# Designing a minibinder for a GCN5-related N-acetyltransferase

The target is a GCN5-related N-acetyltransferase from Alphaproteobacteria.

Target sequence: MEERASLETRWLDLTRRQMPEAAAERGWPIRFDHCFQRVLLDNAVRGVWYDAITGRPAYRHAPADILVTAIELGEAALAGRADISDLNRRSLTWRGKRGPSA

Starting binder: EEERPIRLSEEKARAFLKSLKGRPGDDYEDSFIRYVREGKLTLAYIRHFFIEEDEPFYKNAIRLAKKNGIPPEVIRLFRKLLREYREWKRRNQ

Computed backbone of the complex, before any changes:
Amino acid sequence: MEERASLETRWLDLTRRQMPEAAAERGWPIRFDHCFQRVLLDNAVRGVWYDAITGRPAYRHAPADILVTAIELGEAALAGRADISDLNRRSLTWRGKRGPSA
Amino acid sequence: EEERPIRLSEEKARAFLKSLKGRPGDDYEDSFIRYVREGKLTLAYIRHFFIEEDEPFYKNAIRLAKKNGIPPEVIRLFRKLLREYREWKRRNQ
Repeated sequence: MEERASLETRWLDLTRRQMPEAAAERGWPIRFDHCFQRVLLDNAVRGVWYDAITGRPAYRHAPADILVTAIELGEAALAGRADISDLNRRSLTWRGKRGPSA
Repeated sequence: EEERPIRLSEEKARAFLKSLKGRPGDDYEDSFIRYVREGKLTLAYIRHFFIEEDEPFYKNAIRLAKKNGIPPEVIRLFRKLLREYREWKRRNQ
């Protein structure tokens, strides 16, 4: 298993740089780092991540398997293997919220 | 218009976010503050930051935004979000 510090570094680079850059380039409906962090963690826990992760910041306290799953989802979104719009819709549905309008 | 950078001091942003208790978001707070510090804060960012909140939250955010000297355009956005939430909730009953 990858070292914890390495996973956290990958998570921050993924959500703060790679995905926002892709969103701007590809016209994704979400485009800010906190949005990606919400969407990926929610989908990794299949619910509202606040309910599943007790420590803060979440990426430092999430179980390793949850953090790995969240990272893999983000990498899949970058590769076009996962639909970021669908992941966002699932996240908002679990939260009982309407989605952000562009 | 919502993409235009908003002038907000890091000090006011931190005070406002701290006052909003009930959102356990050190990682979200770090994001908000980084956008302020880098001159990238916009109404679009703020909308996305708070879009998933509820009615008690928006009412409280309006009060605390006024108290902390947050720009009027941000307060107007919170009022808009409150109206949108109420309309959404009514349609989904």

All structures and binding effects here are computed, and would need confirming by experiment.

## Around target R31, F32 and P57

Step 1. The starting binder is the baseline, the best design so far. Its S31 hydrogen-bonds to target D33, and its H48 rests on target F32. What do the substitutions S31E and H48F do together?

Prediction: The variant ranks far lower, with no reliable bound structure. Glutamate may be repelled by target D33, but either substitution could be responsible.

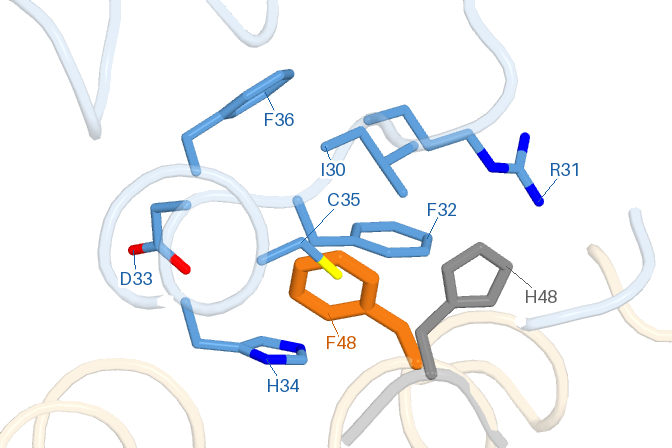
H48F overlaid on the baseline pose, with the old side chain gray, the new one orange, and target residues including F32 and H34 blue. Here and below, any dashes link polar atoms that lie close in one sampled model; the text goes by what most predictions agree on, which may be fewer bonds.

Step 2. Binder E3 forms a salt bridge with target R31, while binder I51 grazes target R98. How do E3K and I51N fare?

Prediction: They are predicted to impair binding severely, leaving the binder's placement uncertain. Putting a positive charge beside an arginine is one plausible cause.

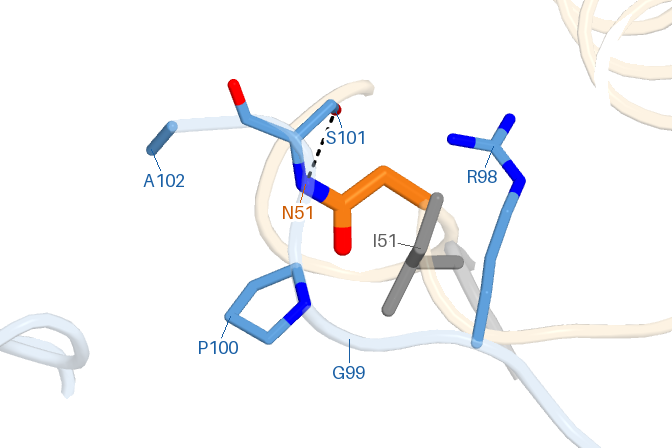
I51N beside target R98, G99 and P100.

Step 3. D27, in a binder loop, lies against target P57. Does lengthening it with D27E matter?

Prediction: The rank is about the same, and the baseline stays. Glutamate still meets target P57 and adds packing and a backbone hydrogen bond at target A58, without evident benefit.

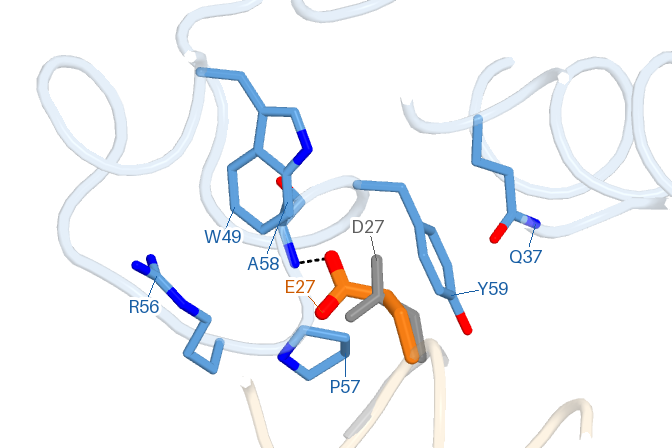
D27E near target W49, P57 and A58.

Step 4. Binder Y85 lightly touches target R98. What happens when Y85M accompanies E3K, which replaces the partner of target R31?

Prediction: This is a much poorer predicted binder, with no dependable pose. Sharing E3K with step 2 makes the charge reversal a suspect, though neither step isolates it.

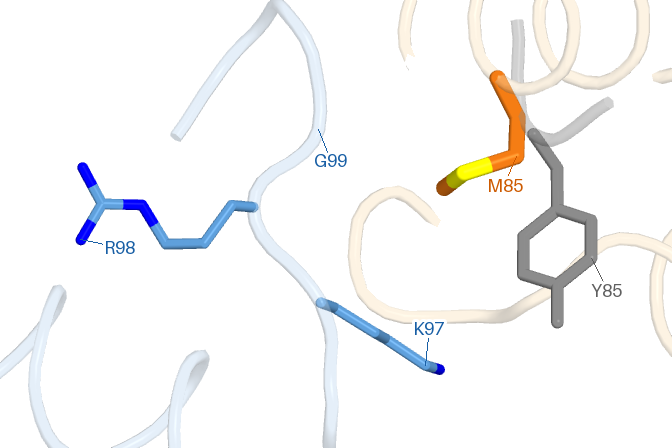
Y85M beside target K97, R98 and G99.

## Charged partners at target R38, D33 and R31

Step 5. Binder H48 contacts target F32. Binder E52 forms a salt bridge with target R38, lies against target L92 and K97, and has a backbone hydrogen bond with the latter. What follows from H48M and E52L?

Prediction: The pair is expected to reduce affinity sharply. No convincing complex emerges, so the damage cannot be traced to either position.

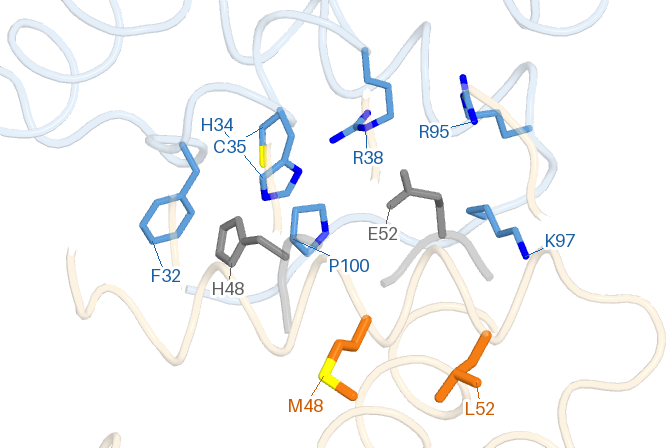
H48M and E52L overlaid on the baseline pose, near target F32, R38 and K97.

Step 6. Binder R34 forms a salt bridge with target D33 but also presses against the like-charged target R16. Binder E53 skims target K97. How do R34D and E53D compare with the baseline?

Prediction: They rank far lower, and the binder cannot be placed reliably. Aspartate at position 34 probably turns attraction to target D33 into repulsion, although E53D may contribute.

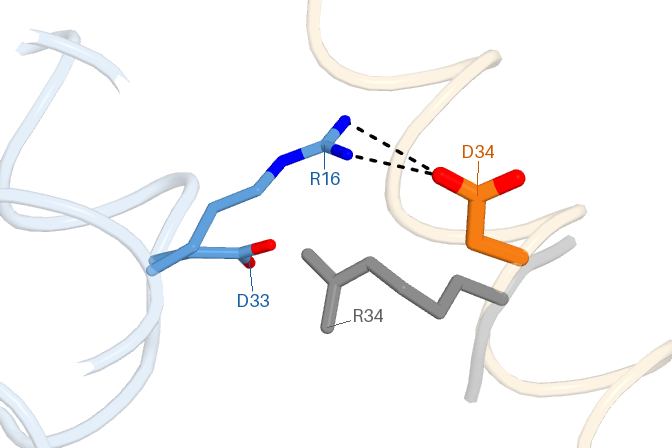
R34D with target R16 and D33.

Step 7. Binder Y35 sits against target F32 and D33, and binder E84 just reaches target R98. What is the effect of Y35L with E84W?

Prediction: The variant is predicted to bind much more weakly, with no trustworthy pose. Leucine may cover target F32 less well than an aromatic ring, or the bulk at binder position 84 may fit poorly.

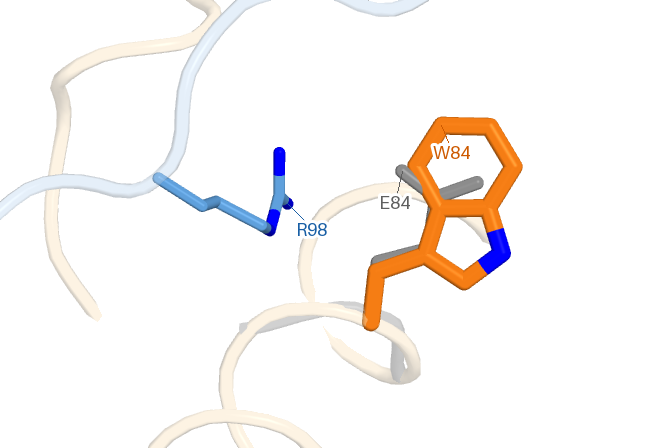
E84W overlaid on the baseline pose beside target R98.

Step 8. Binder E3 pairs with target R31. What does E3K do alone?

Prediction: It is predicted to impair binding. The lysine finds no lasting partner, and binder E52 loses its packing against target K97. The broken salt bridge likely matters, while the larger drops in steps 2 and 4 suggest that I51N and Y85M add harm there.

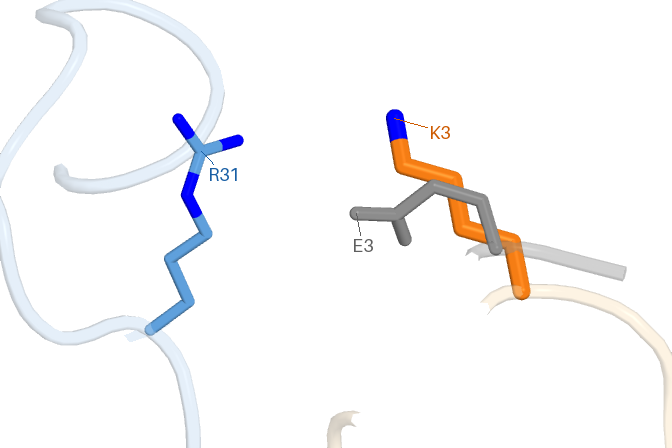
E3K beside target R31.

## Helices 2 and 3 and a neighboring binder loop

Step 9. Y28, in binder helix 2, makes only glancing contact with target H34 and R38. How does Y28V fare?

Prediction: It ranks lower. Valine makes no persistent target contact, suggesting that the larger tyrosine helps fill the interface or supports its own helix.

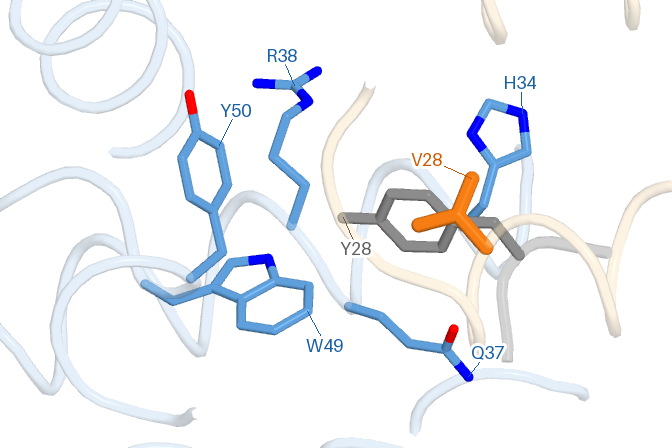
Y28V near target H34, Q37 and R38.

Step 10. A44, in binder helix 3, brushes target R31 and F32. What does adding a hydroxyl through A44S do?

Prediction: The substitution is expected to reduce affinity. Serine keeps the same light contacts, so they do not explain the result; its weaker preference for helices might.

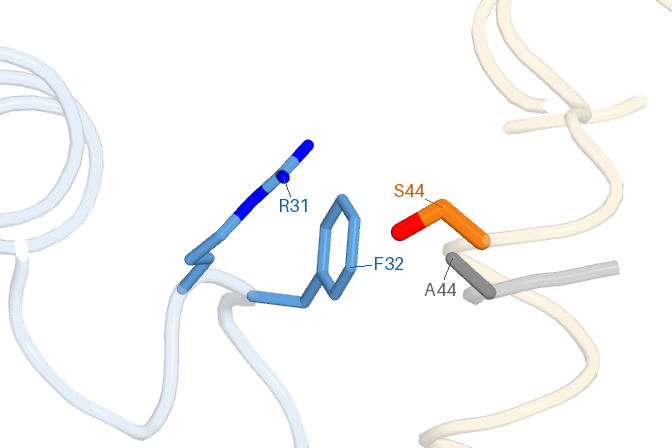
A44S beside target R31 and F32.

Step 11. Binder D27 rests on target P57, and binder F49 on target H34. What comes of D27P with F49I?

Prediction: The result is a far poorer predicted binder whose position is unresolved. Proline restricts the backbone and could distort the loop, but this step cannot separate the substitutions.

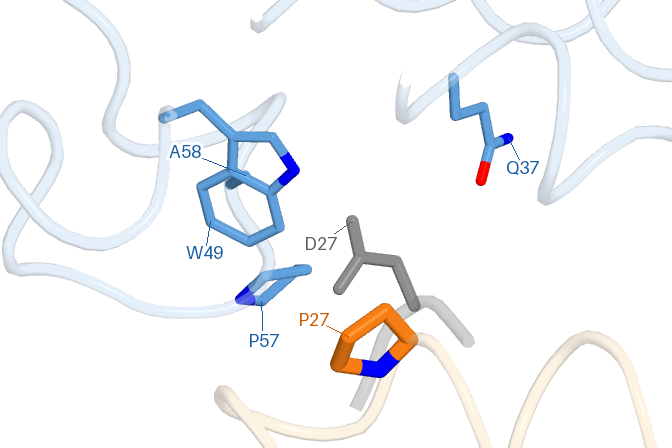
D27P overlaid on the baseline pose near target W49, P57 and A58.

Step 12. Binder Y28 grazes target H34 and R38, while binder R47 has no regular target partner. Where do Y28Q and R47H rank?

Prediction: They rank lower, even though glutamine settles against target H34. As in step 9, losing the aromatic ring may be costly, though R47H could also matter.

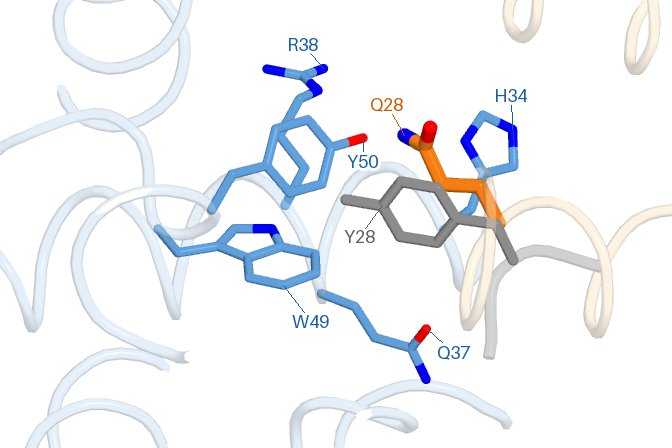
Y28Q near target H34, R38 and W49.

Step 13. Binder S31 hydrogen-bonds to target D33, and binder H48 meets target F32. What if S31K accompanies H48F?

Prediction: Binding is predicted to be much weaker, with no well-defined complex. Both charges at binder position 31 now fare badly alongside H48F. Long side chains may crowd that site, or the shared phenylalanine may be the problem.

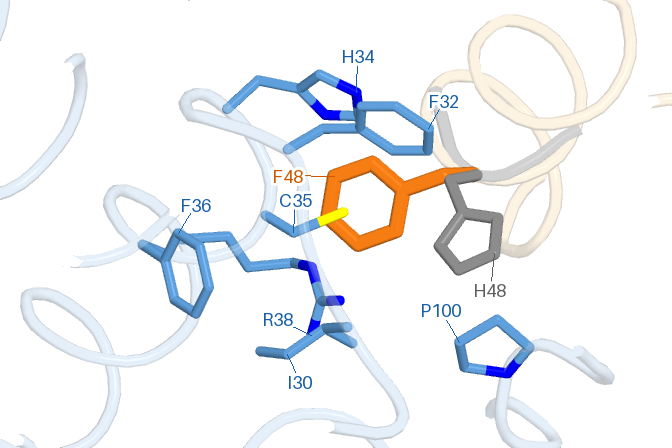
H48F overlaid on the baseline pose among target F32, H34 and C35.

Step 14. Binder D27 contacts target P57, and binder I51 skims target R98. How do D27L and I51D affect the design?

Prediction: Its rank is essentially unchanged, so neither is kept. Leucine lies against target W49, Y50 and R56, and binder R23 gains packing and a hydrogen bond with target Y50. Binder D51 has no stable contact. Gains and losses may cancel, or both substitutions may simply be tolerated.

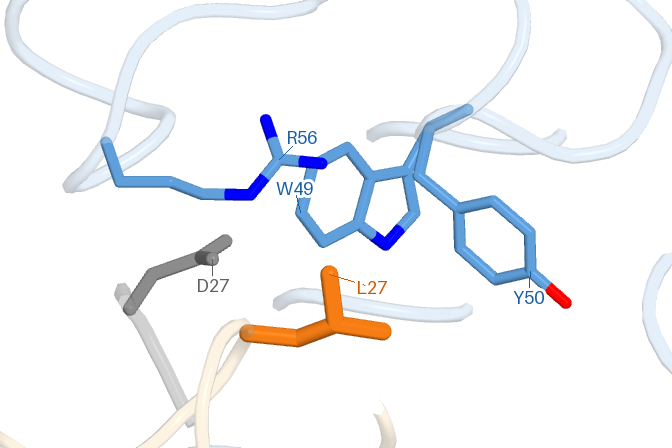
D27L near target W49, Y50 and R56, with the baseline binder overlaid on the new pose.

Step 15. Binder R34 touches target R16 and pairs with target D33. What does removing its charge with R34V do?

Prediction: This alone is predicted to impair binding greatly, and no reliable pose remains. Together with step 6, it suggests that arginine's reach and salt bridge outweigh any repulsion from target R16.

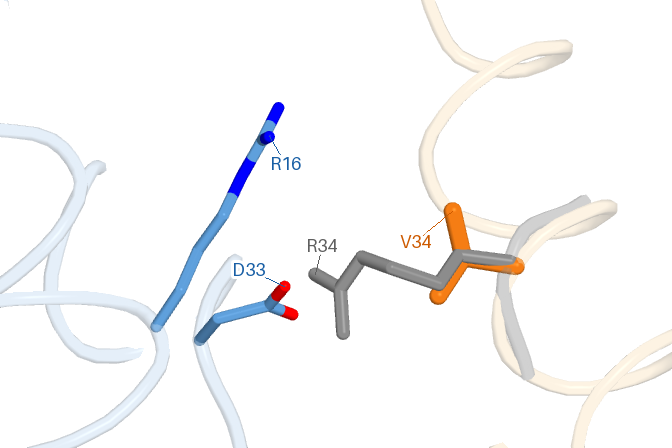
R34V overlaid on the baseline pose beside target R16 and D33.

## Target K97 and the stretch from F32 to H34

Step 16. Binder R47 lacks a consistent target contact, while binder E52 pairs with target R38 and touches target L92 and K97. What do R47K and E52V do?

Prediction: They are predicted to improve binding, and both enter the baseline. Valine packs against target R38 and retains the backbone hydrogen bond with target K97. Binder I51 gains contact with target G99, while binder K47 remains unengaged.

The salt bridge therefore appears dispensable. Valine's contacts make it the likelier contributor, though it is not tested alone. The drop in step 5 may reflect H48M or leucine's different shape.

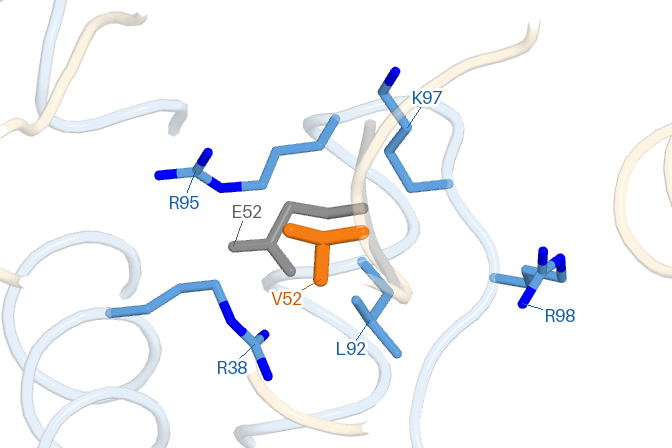
E52V among target R38, L92, R95 and K97.

Step 17. In this baseline, binder Y35 rests on target F32. How does the larger ring of Y35W fare?

Prediction: The variant is predicted to bind more tightly and becomes the baseline. Tryptophan covers target F32 and D33 and hydrogen-bonds to the latter, so its broad ring and NH donor probably suit this partly nonpolar, partly acidic patch.

Binder D30 gains packing with target P57 and Y59, as does binder A44 with target F32. Meanwhile, binder S31 loses its hydrogen bond to target D33, and binder H48 and I51 lose packing with target P100 and G99, respectively.

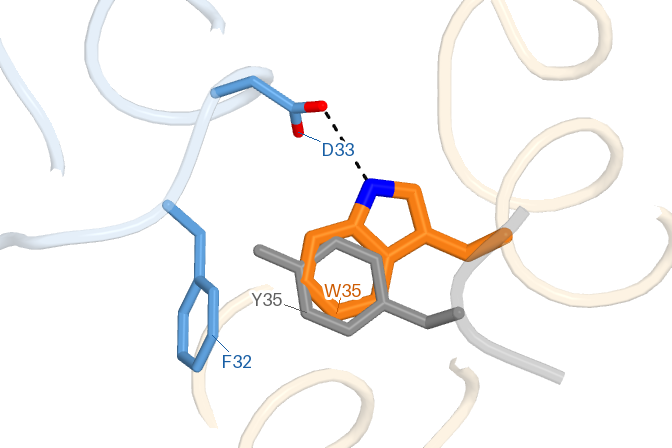
Y35W beside target F32 and D33.

Step 18. Binder F49 lies against target H34, and binder D54 just reaches target K97. What results from F49I with D54S?

Prediction: The pair is expected to enhance affinity greatly, and both are kept. Isoleucine maintains contact with target H34, while serine has no lasting partner. Binder D26 gains a hydrogen bond to target W49, packing with target Y50 and a salt bridge with target R95. Binder D30 and Y45 lose packing with target Y59 and H34, respectively.

The smaller side chains may let the binder settle differently, bringing its D26 into reach, but neither earns sole credit. F49I also appears in step 11, which points toward D27P as the trouble there, although the baselines differ.

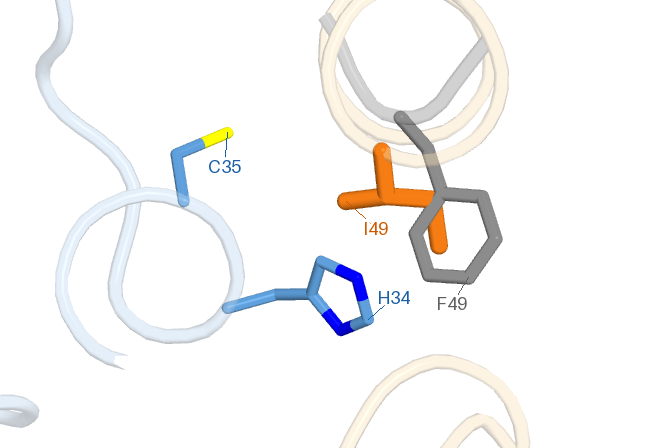
F49I beside target H34 and C35.

## The whole interface

The best design comes from step 18 and carries Y35W, R47K, F49I, E52V and D54S. It ranks far higher than the start, and its interface is predicted with confidence.

Final binder: EEERPIRLSEEKARAFLKSLKGRPGDDYEDSFIRWVREGKLTLAYIKHIFIVESEPFYKNAIRLAKKNGIPPEVIRLFRKLLREYREWKRRNQ

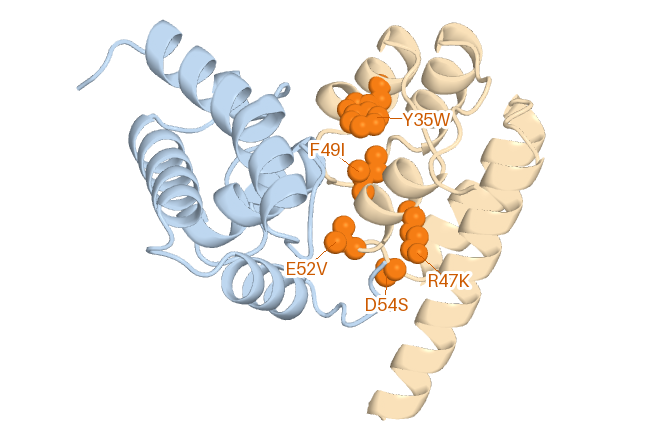
The final complex, with the target pale blue, the binder pale orange, and side chains that differ from the start as orange spheres.

## What this target wants from a binder

The predictions favor rings and compact nonpolar side chains around target F32 and H34. Binder W35, A44, Y45 and H48 surround the phenylalanine, while binder Y28 and I49 meet the histidine, which also hydrogen-bonds with binder S31. Between them, target D33 takes a salt bridge from binder R34 and hydrogen bonds from binder W35 and Y45.

Around this center, the favored design places acidic E3, D26 and D30 opposite target R31, R95 and R16, respectively. Not every arginine needs an acid: binder V52 lies against target R38 and R95. Nearby, binder Y85 and W88 cover the target loop around K97. The support for binder V52 comes paired with K47, and that for I49 paired with S54.

The predictions argue against reversing the charge of binder E3, replacing its R34, shrinking its Y28 or putting serine at position 44. Long charged residues at binder position 31, replacements for H48, leucine at 35 and proline at 27 also look risky, though each is seen only alongside another substitution.